# A nanobody against the helix and loops of a DUF4287 protein

The binder covers one face of a target helix and part of the loop that follows it, a surface where an aspartate and two threonines sit among aliphatic side chains. The target is a DUF4287 domain-containing protein from Bacteroidota, and the binder is a 118-residue nanobody (VHH). All structures here are computed, so every effect on binding is a prediction, not a measurement.

Target sequence: MNKINLTAYYATIKKKTGKTPGDFKTLAITKGYFENGILKPTIKAAEVIAWLKADFGLGHGHSLAIYHSLKEDVGQA

Starting binder: EVQLQESGGGLVQAGGSLRLSCAASGSIISKFNMGWYRQAPGKQREVVAVISSSGVPGYVDSVKGRFTISRDNAKNTVYLQMNSLKPEDTAVYYCNVLLGGHRGGGEWGKGTLVTVSS

Folding the sequences together gives this model.
């Protein structure tokens, strides 16, 4: 994803929900999506997208952007 | 290196309340997501409540509506208000920088013991 496009998506998500990607990470942790600081490989994109649509009313593109932000922590170790 | 000191535990009857504190030193914690964890005897340390750097709280289902996490960045401190305590809440409670699941981001402190009697 283009960094400029992600920044605009996160800004819109914050306007709509009041939440940053870091906020969604803390919520995802309480859902049991993470183990050892890493998004569990058993947690698929579709499950996360469904959760974000259902609980926060996000559209598909915005939900996918949040999902990718959760996966990016995997590369940071 | 952040150093964390948990306090506020004790013996309390079921239905009672306690307020736990997590005072940080050695580093400013305002930019970190923080979590409260607990470990009952013979069990893994589990996340209980989380609070993002922007103040958004999250809870595991077993404590929702009973526990409230908060932070005071000016005091470099995180709190856990525990209401309607149950015997199954008995554990040593720890705070830490949040990475995810059962893993904290720093060294674990001694924790603070909470014992809930029936």
């Amino acid at each position: 994803m283009n960094k400029i496009n992600l920044t605009a998506y996160y800004a819109t998500i914050k306007k709509k929900t009041g939440k940053t990607p870091g906020d969604f990470k803390t919520l995802a942790i309480t859902k049991g999506y993470f183990e050892n600081g890493i998004l569990k490989p058993t947690i698929k994109a579709a499950e996360v997208i469904a959760w974000l649509k259902a609980d926060f009313g996000l559209g598909h593109g915005h939900s996918l952007a949040i999902y990718h932000s959760l996966k990016e922590d995997v590369g940071q170790a | 290196e952040v150093q964390l000191q948990e306090s506020g535990g004790g013996l309390v009857q079921a239905g009672g309340s306690l307020r736990l504190s997590c005072a940080a030193s050695g580093s400013i914690i305002s930019k970190f997501n923080m979590g409260w964890y607990r470990q009952a005897p013979g069990k893994q340390r589990e996340v209980v409540a989380v609070i993002s750097s922007s103040g958004v709280p999250g809870y595991v289902d077993s404590v929702k509506g009973r526990f409230t996490i908060s932070r005071d960045n000016a005091k470099n401190t995180v709190y856990l208000q525990m209401n309607s305590l149950k015997p199954e809440d008995t554990a040593v409670y720890y705070c830490n920088v949040l990475l995810g699941g059962h893993r904290g981001g720093g060294e674990w402190g001694k924790g603070t013991l909470v014992t809930v009697s029936s």

Numbering is sequential along each chain, not by an antibody scheme, and residues belong to the binder unless labeled as the target's. At the start, S52 and S54 hydrogen-bond to target D23, with V56 resting against it. N33, V50 and L98 together cover target T26, I29 and T30, while R103 reaches target N36. Each step mutates the baseline, meaning the best design so far.

## The three CDRs over the target helix

Step 1 is H102Y/G106A, at two CDR3 positions with no lasting target contact. Predicted binding after these mutations deteriorates. The variant has no reliable placement on the target, so contacts cannot explain the loss.

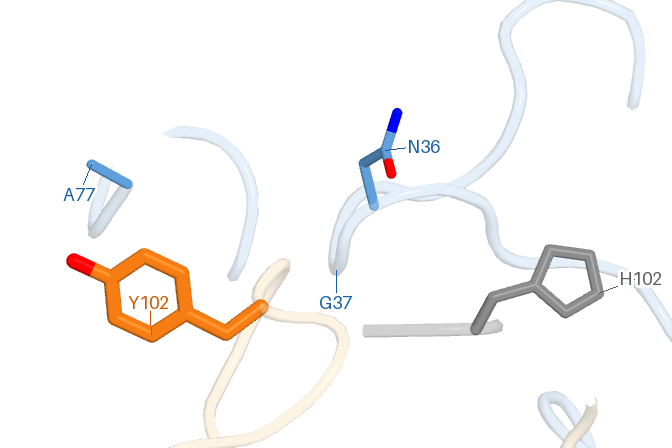
H102Y is overlaid on the baseline pose near target N36, G37 and A77, with the old side chain gray, the new one orange and target residues blue. These views use one predicted model apiece and draw its polar contacts as dashes; the text goes by what most predictions agree on, which may be fewer bonds.

Step 2, V50T/G58T, changes CDR2, where V50 rests on target T26 and T30 and G58 grazes target L27 and T30. With both threonines in place, modeled binding falls sharply. No dependable pose emerges. Trading a valine methyl for a hydroxyl may spoil nonpolar packing, or a branched side chain may crowd position 58.

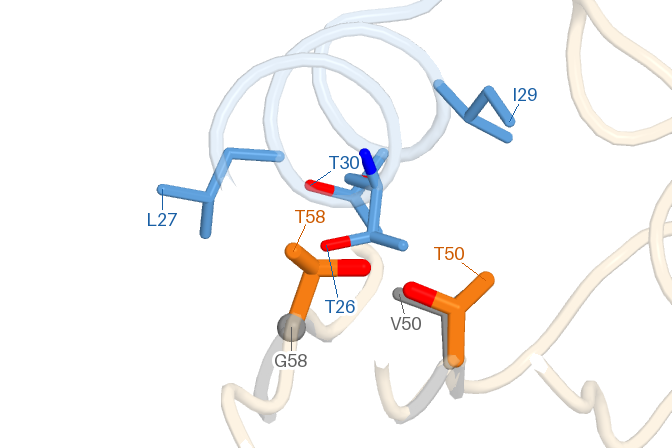
V50T/G58T is overlaid on the baseline pose beside target T26, L27, I29 and T30.

Step 3 is S54I/L99M. S54 hydrogen-bonds to target D23, and L99 in CDR3 skims target K25, I29 and G37. Put simply, the pair is predicted to make the binder stick much less tightly. The pose is uncertain, but isoleucine cannot donate a hydrogen bond to a carboxylate, which plausibly contributes.

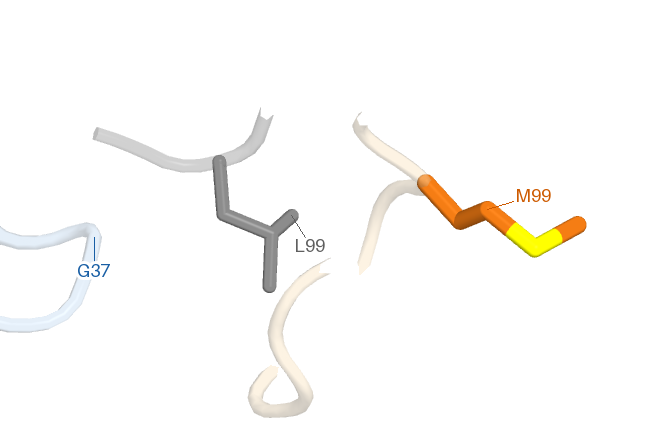
L99M is overlaid on the baseline pose near target G37.

Step 4 is N33S/G101I. N33 in CDR1 lies against target T26, and G101 in CDR3 brushes target I29 and F34. With these mutations, the binder likely ranks far above the baseline in predicted binding, and both are carried forward.

S33 keeps the packing on target T26 and adds a hydrogen bond to it, while I101 only grazes target D73. S52 gains contact with target T26 and V56 with target K19, as L98 leaves target T26 and R103 leaves target N36. The shorter serine may let the helix seat better, although neither mutation is tested alone.

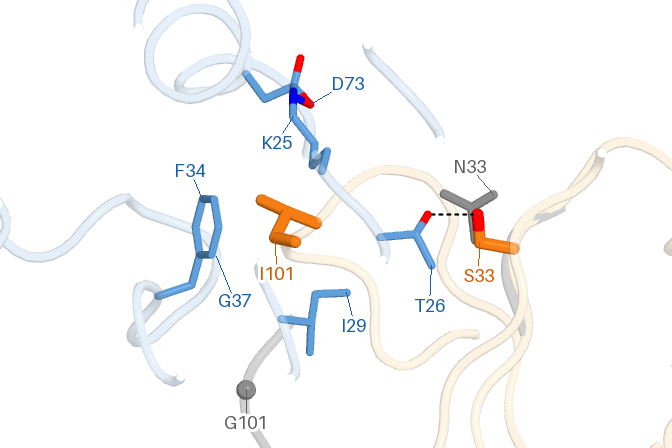
N33S/G101I appears near target T26, I29, F34 and D73, with the old binder overlaid on the new pose.

## CDR2 on the helix, CDR3 by the loop

Step 5 is V50I/I101Q. V50 now sits against target T26, I29 and T30, and I101 lightly meets target D73. Computed binding after this pair deteriorates badly. No trustworthy pose remains. The extra carbon at position 50 may overfill a snug site, though the polar glutamine could also matter.

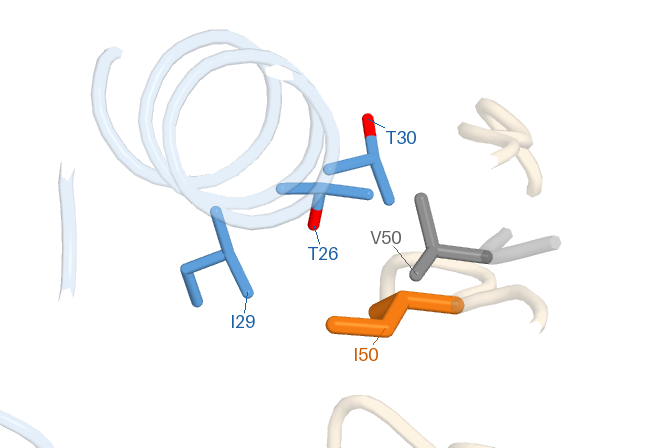
V50I is shown with target T26, I29 and T30.

Step 6, G100Y/H102T, lies within CDR3, where G100 has no persistent contact and H102 leans on target G37. With the pair in place, predicted binding falls. Y100 finds no steady partner, and T102 only skims target N36 and G37. The loop seems to give up histidine packing and glycine flexibility for nothing in return.

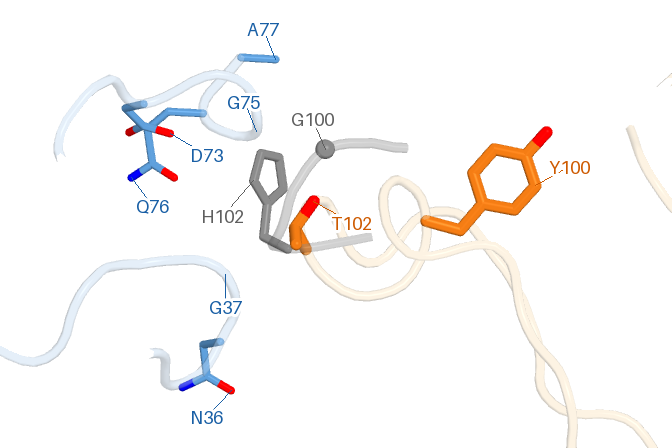
G100Y/H102T is shown near target N36, G37, D73 and Q76.

Step 7 is G58P/L98F. G58 grazes target L27 and T30, and L98 in CDR3 rests on target I29. Put simply, the binder is expected to stick far less tightly.

Both new residues find partners: P58 meets target T26 and T30, and F98 meets target I29, F34 and G37. The pose moves, bringing framework V47 onto target T30 and framework W108 into a hydrogen bond with target N36. However, the hydrogen bonds from S33 to target T26 and from S52 to target D23 disappear, and V50 leaves target T30. The added packing apparently fails to repay these losses.

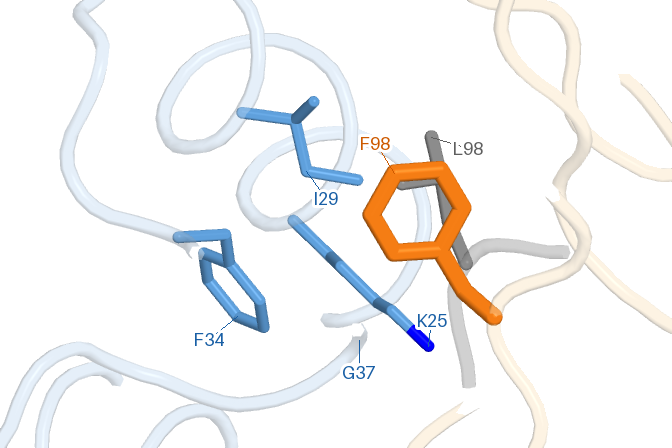
L98F appears with target K25, I29, F34 and G37, with the old binder overlaid on the new pose.

Step 8, V50I/G100N, changes the valine covering target T26, I29 and T30 and a glycine without steady contacts. The modeled binder likely ranks far below the baseline. It cannot be placed reliably. V50I has now accompanied a large loss with two different partner mutations, which strengthens the suspicion of crowding.

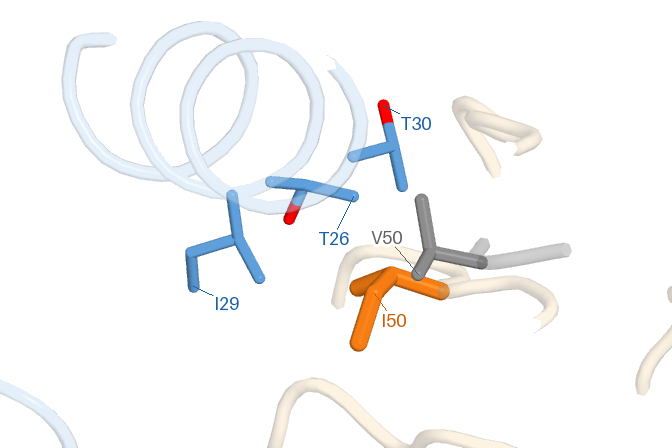
V50I is shown against target T26, I29 and T30.

## Around target K19, D23 and L27

Step 9 is V56I/I101G. V56 in CDR2 touches target K19, D23 and L27, while I101 grazes target D73. Predicted binding after these mutations deteriorates. I56 keeps target D23 and L27 but loses target K19, and the restored glycine brushes target I29. Either the lost lysine contact or a looser CDR3 could be responsible.

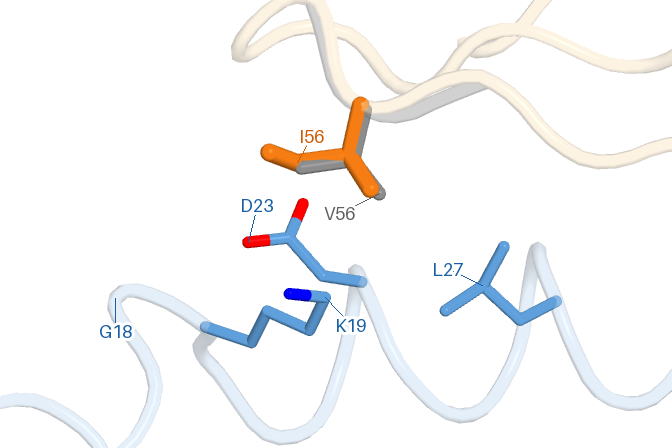
V56I is shown with target G18, K19, D23 and L27.

Step 10, V56Y/G106A, changes the same valine on target K19, D23 and L27, plus a CDR3 glycine with no stable contact. With both in place, modeled binding rises, and this design becomes the baseline.

Y56 keeps the valine's partners, and A106 skims target N36 and G37. The binder shifts so that I101 lies against target I38 and E72 and W108 hydrogen-bonds to target N36. It gives up the S33 hydrogen bond and S52 packing at target T26, along with V50 packing at target T30. A broad ring may cover the leucine and the aliphatic stem of the lysine better, but A106 and the new pose may share the credit.

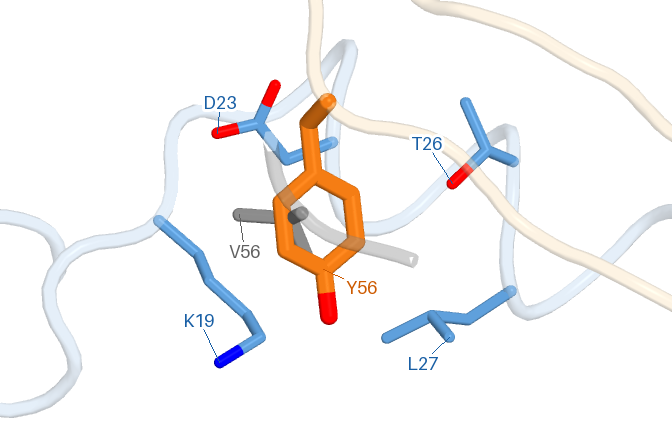
V56Y is shown with target K19, D23, T26 and L27.

Step 11 is Y56N/G105W. Y56 spans target K19, D23 and L27, and G105 in CDR3 lightly touches target N36, G37 and I38. Put simply, the pair makes the predicted grip much weaker. No reliable pose is found. Asparagine lacks the ring's packing surface, and tryptophan may not fit beside the target loop.

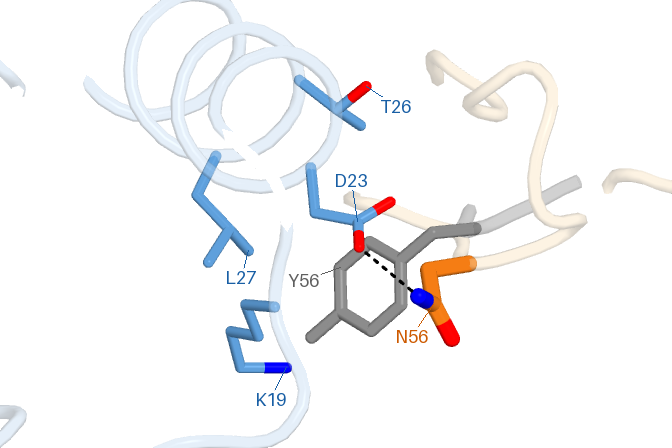
Y56N is shown with target K19, D23, T26 and L27.

Step 12 is S52H/Y56W. S52 contacts target G22 and hydrogen-bonds to target D23, next to Y56 on target K19, D23 and L27. With these mutations, the binder likely ranks alongside the baseline in computed binding, and they are not retained.

The pose nevertheless changes. H52 meets target P21, S69 and E72 and hydrogen-bonds to the backbone of target S69, while W56 lies on target K14, T20 and P21. Y37, V47 and V50 pick up target I29, T26 and K25, respectively. These gains seem to offset losses that include both serine hydrogen bonds to target D23.

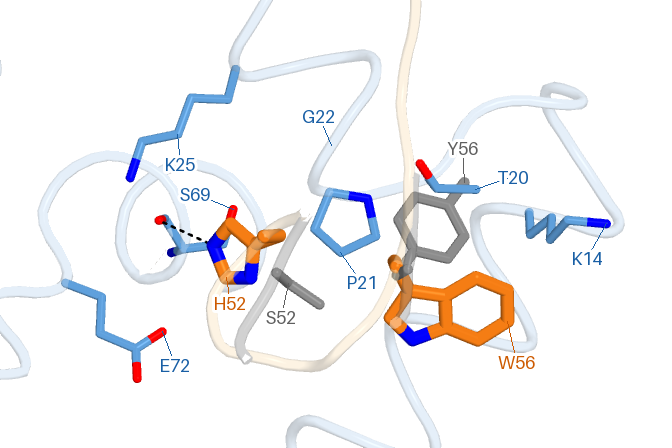
S52H/Y56W appears with target K14, T20, P21, S69 and E72, with the old binder overlaid on the new pose.

## The two flanks, target E72 and K19

Step 13 is I101F/A106P. I101 sits against target I38 and E72, and A106 grazes target N36 and G37. Expected binding after this pair deteriorates severely. In a shifted pose, F101 lands on target N36, P106 has no steady contact, and W108 loses its hydrogen bond to target N36. The bulkier ring or the proline's constrained backbone may pull CDR3 out of position.

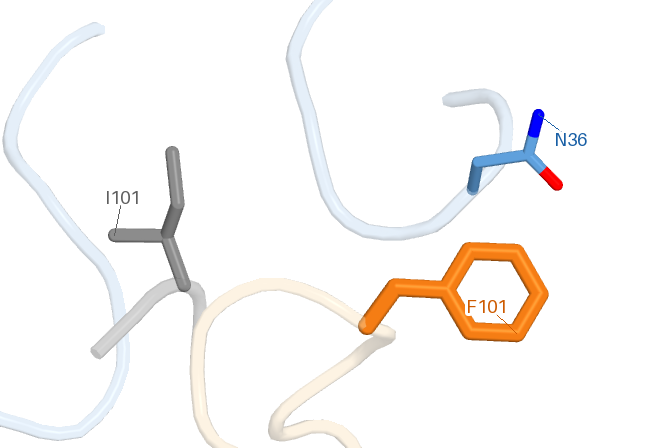
I101F appears beside target N36, with the old binder overlaid on the new pose.

Step 14, Y56I/P57T, replaces the ring on target K19, D23 and L27 and a proline that brushes target T26. With both in place, predicted binding falls steeply. I56 holds only target D23 and L27, T57 skims target T26 and L27, and I101 leaves target E72. Hydrogen bonds form from S33 to target T26 and from the I101 backbone to target D73, but they apparently cannot replace the lost packing or the proline's rigidity.

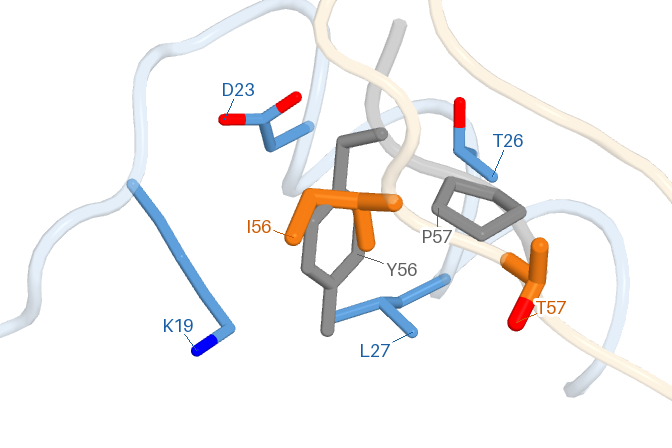
Y56I/P57T is shown with target K19, D23, T26 and L27.

Step 15 is Y56T/H102W. Y56 covers target K19, D23 and L27, and in this baseline H102 hydrogen-bonds to the backbone of target E72. Put simply, the modeled binder sticks far less tightly. T56 hydrogen-bonds to target D23 but reaches neither of the ring's other partners. W102 merely grazes target D73, and I101 loses target E72. Weakening both flanks at once probably outweighs the new bond.

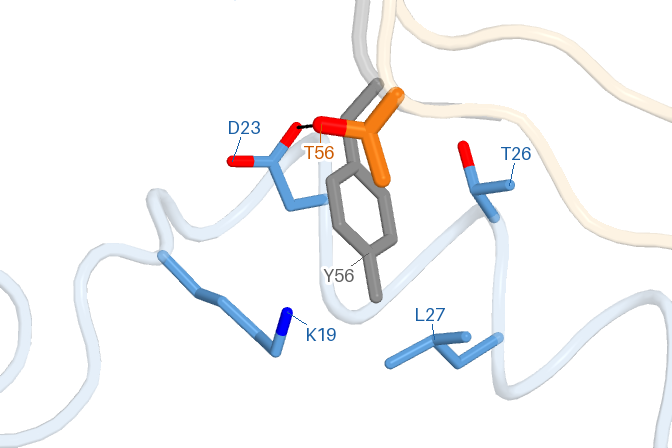
Y56T is shown with target K19, D23, T26 and L27.

## Around target I29, T30 and G37

Step 16 is L98Y/R103L, both in CDR3. L98 now only skims target K25, I29 and G37, and R103 has no lasting contact. The variant likely ranks below the baseline in predicted binding. Y98 packs more fully on those same residues and L103 stays free, but the W108 hydrogen bond to target N36 is lost. The ring may fill its own site at a neighbor's expense.

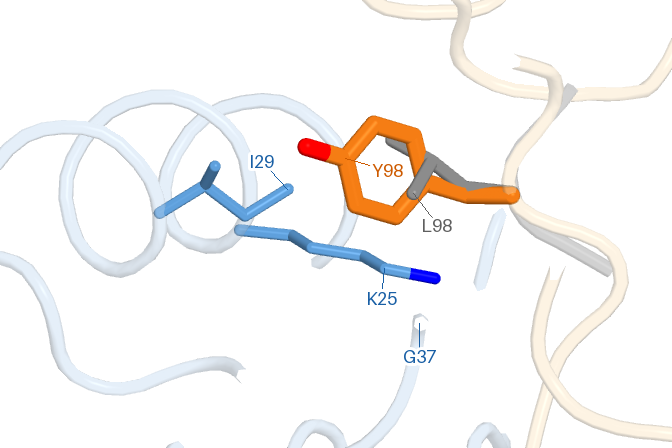
L98Y is shown with target K25, I29 and G37.

Step 17 is G58S/L98I. G58 makes faint contact with target T26 and T30, as L98 does with target K25, I29 and G37. Computed binding after these mutations improves, and both join the baseline.

S58 nestles against target T26, L27 and T30 and hydrogen-bonds to the last of these, while I98 settles on target I29 and G37. V47 also gains packing on target T30, and A106 on target N36. Modest changes in shape seem to close loose spots, though their separate contributions are unknown.

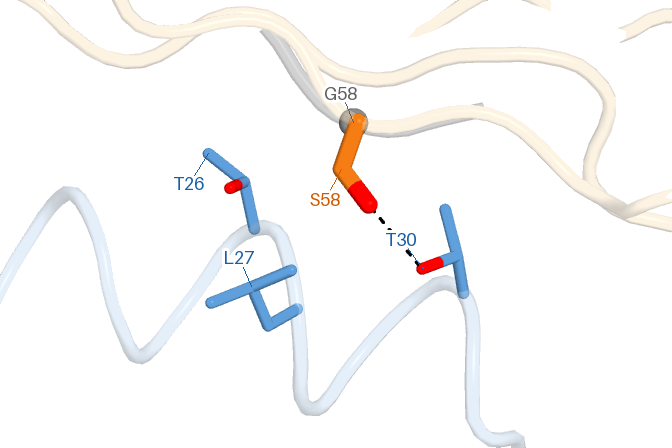
G58S is shown with target T26, L27 and T30.

Step 18, S58A/A106Y, changes the serine bonded to target T30 and the alanine resting on target N36. With the pair in place, predicted binding falls a long way. A58 keeps the serine's packing without its hydrogen bond. Y106 covers target N36 and G37, but I98 loses target I29 and G37, and I101 loses target E72. The missing hydroxyl may matter, and the tyrosine may wedge CDR3 away.

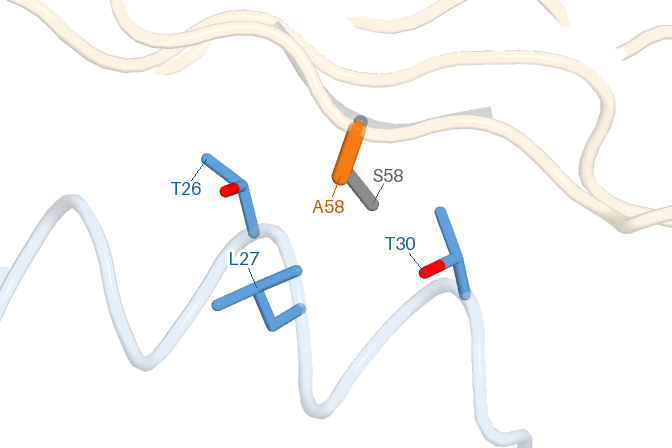
S58A is shown with target T26, L27 and T30.

Step 19 is I98V/R103I. I98 lies on target I29 and G37, and R103 brushes target D73. Put simply, the pair is expected to make the binder hold on much less tightly. There is no dependable pose to interpret. Valine may be too short for the gap, or replacing a charged residue with a nonpolar one may unsettle the loop.

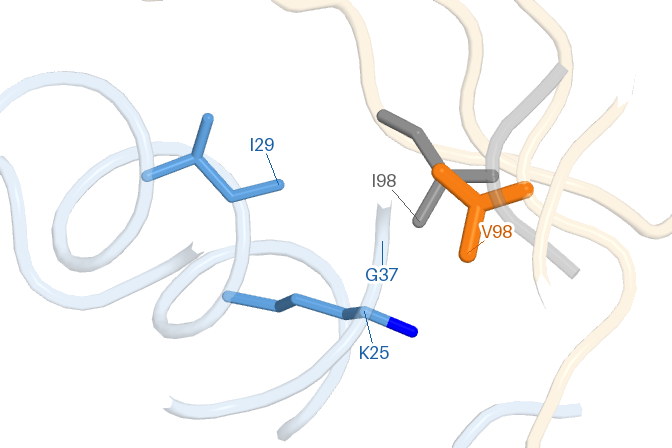
I98V is overlaid on the baseline pose near target K25, I29 and G37.

## The whole interface

The best design comes from step 17. It carries N33S/V56Y/G58S/L98I/G101I/G106A, has a confidently modeled interface, and is predicted to bind far better than the start.

Final binder: EVQLQESGGGLVQAGGSLRLSCAASGSIISKFSMGWYRQAPGKQREVVAVISSSGYPSYVDSVKGRFTISRDNAKNTVYLQMNSLKPEDTAVYYCNVILGIHRGGAEWGKGTLVTVSS

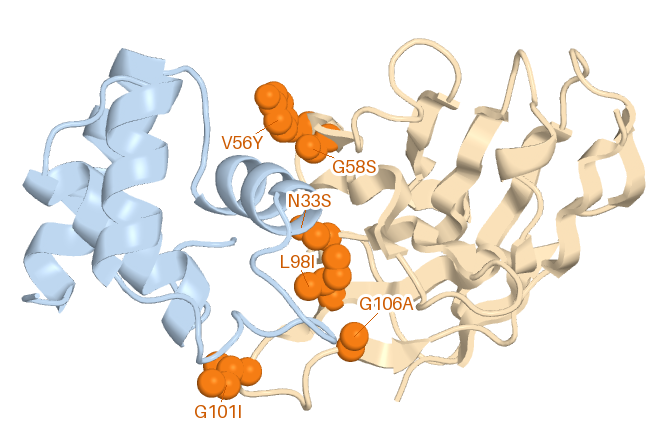
The final complex shows the target in pale blue and the binder in pale orange, with side chains that differ from the start as orange spheres.

Because mutations come in pairs, the preference at any single position is an inference. Along the target helix, the predictions favor small side chains: S52 and S54 donating hydrogen bonds to target D23, S58 bonding to target T30 beside V47, and V50 covering target T26 and I29. S33 arrives with the largest gain, although its hydrogen bond does not persist. Position 56 favors an aromatic ring, with tyrosine spanning target K19, D23 and L27. Tryptophan, paired with H52, does about as well in another pose.

In CDR3, the predictions favor medium aliphatic residues, with I98 on target I29 and G37 and I101 on target I38 and E72. H102 supplies a hydrogen bond to the backbone of target E72, and a small A106 shares target N36 with the hydrogen-bonding W108.

The predictions disfavor variants with threonine or isoleucine at 50, isoleucine at 54, a smaller residue in place of Y56, or aromatic rings at 98, 101 and 106. Near matches also accompany losses, including threonine or alanine at 58 and valine at 98. Above all, they favor filling gaps with closely fitting side chains, since added bulk often gains a local contact while others are lost.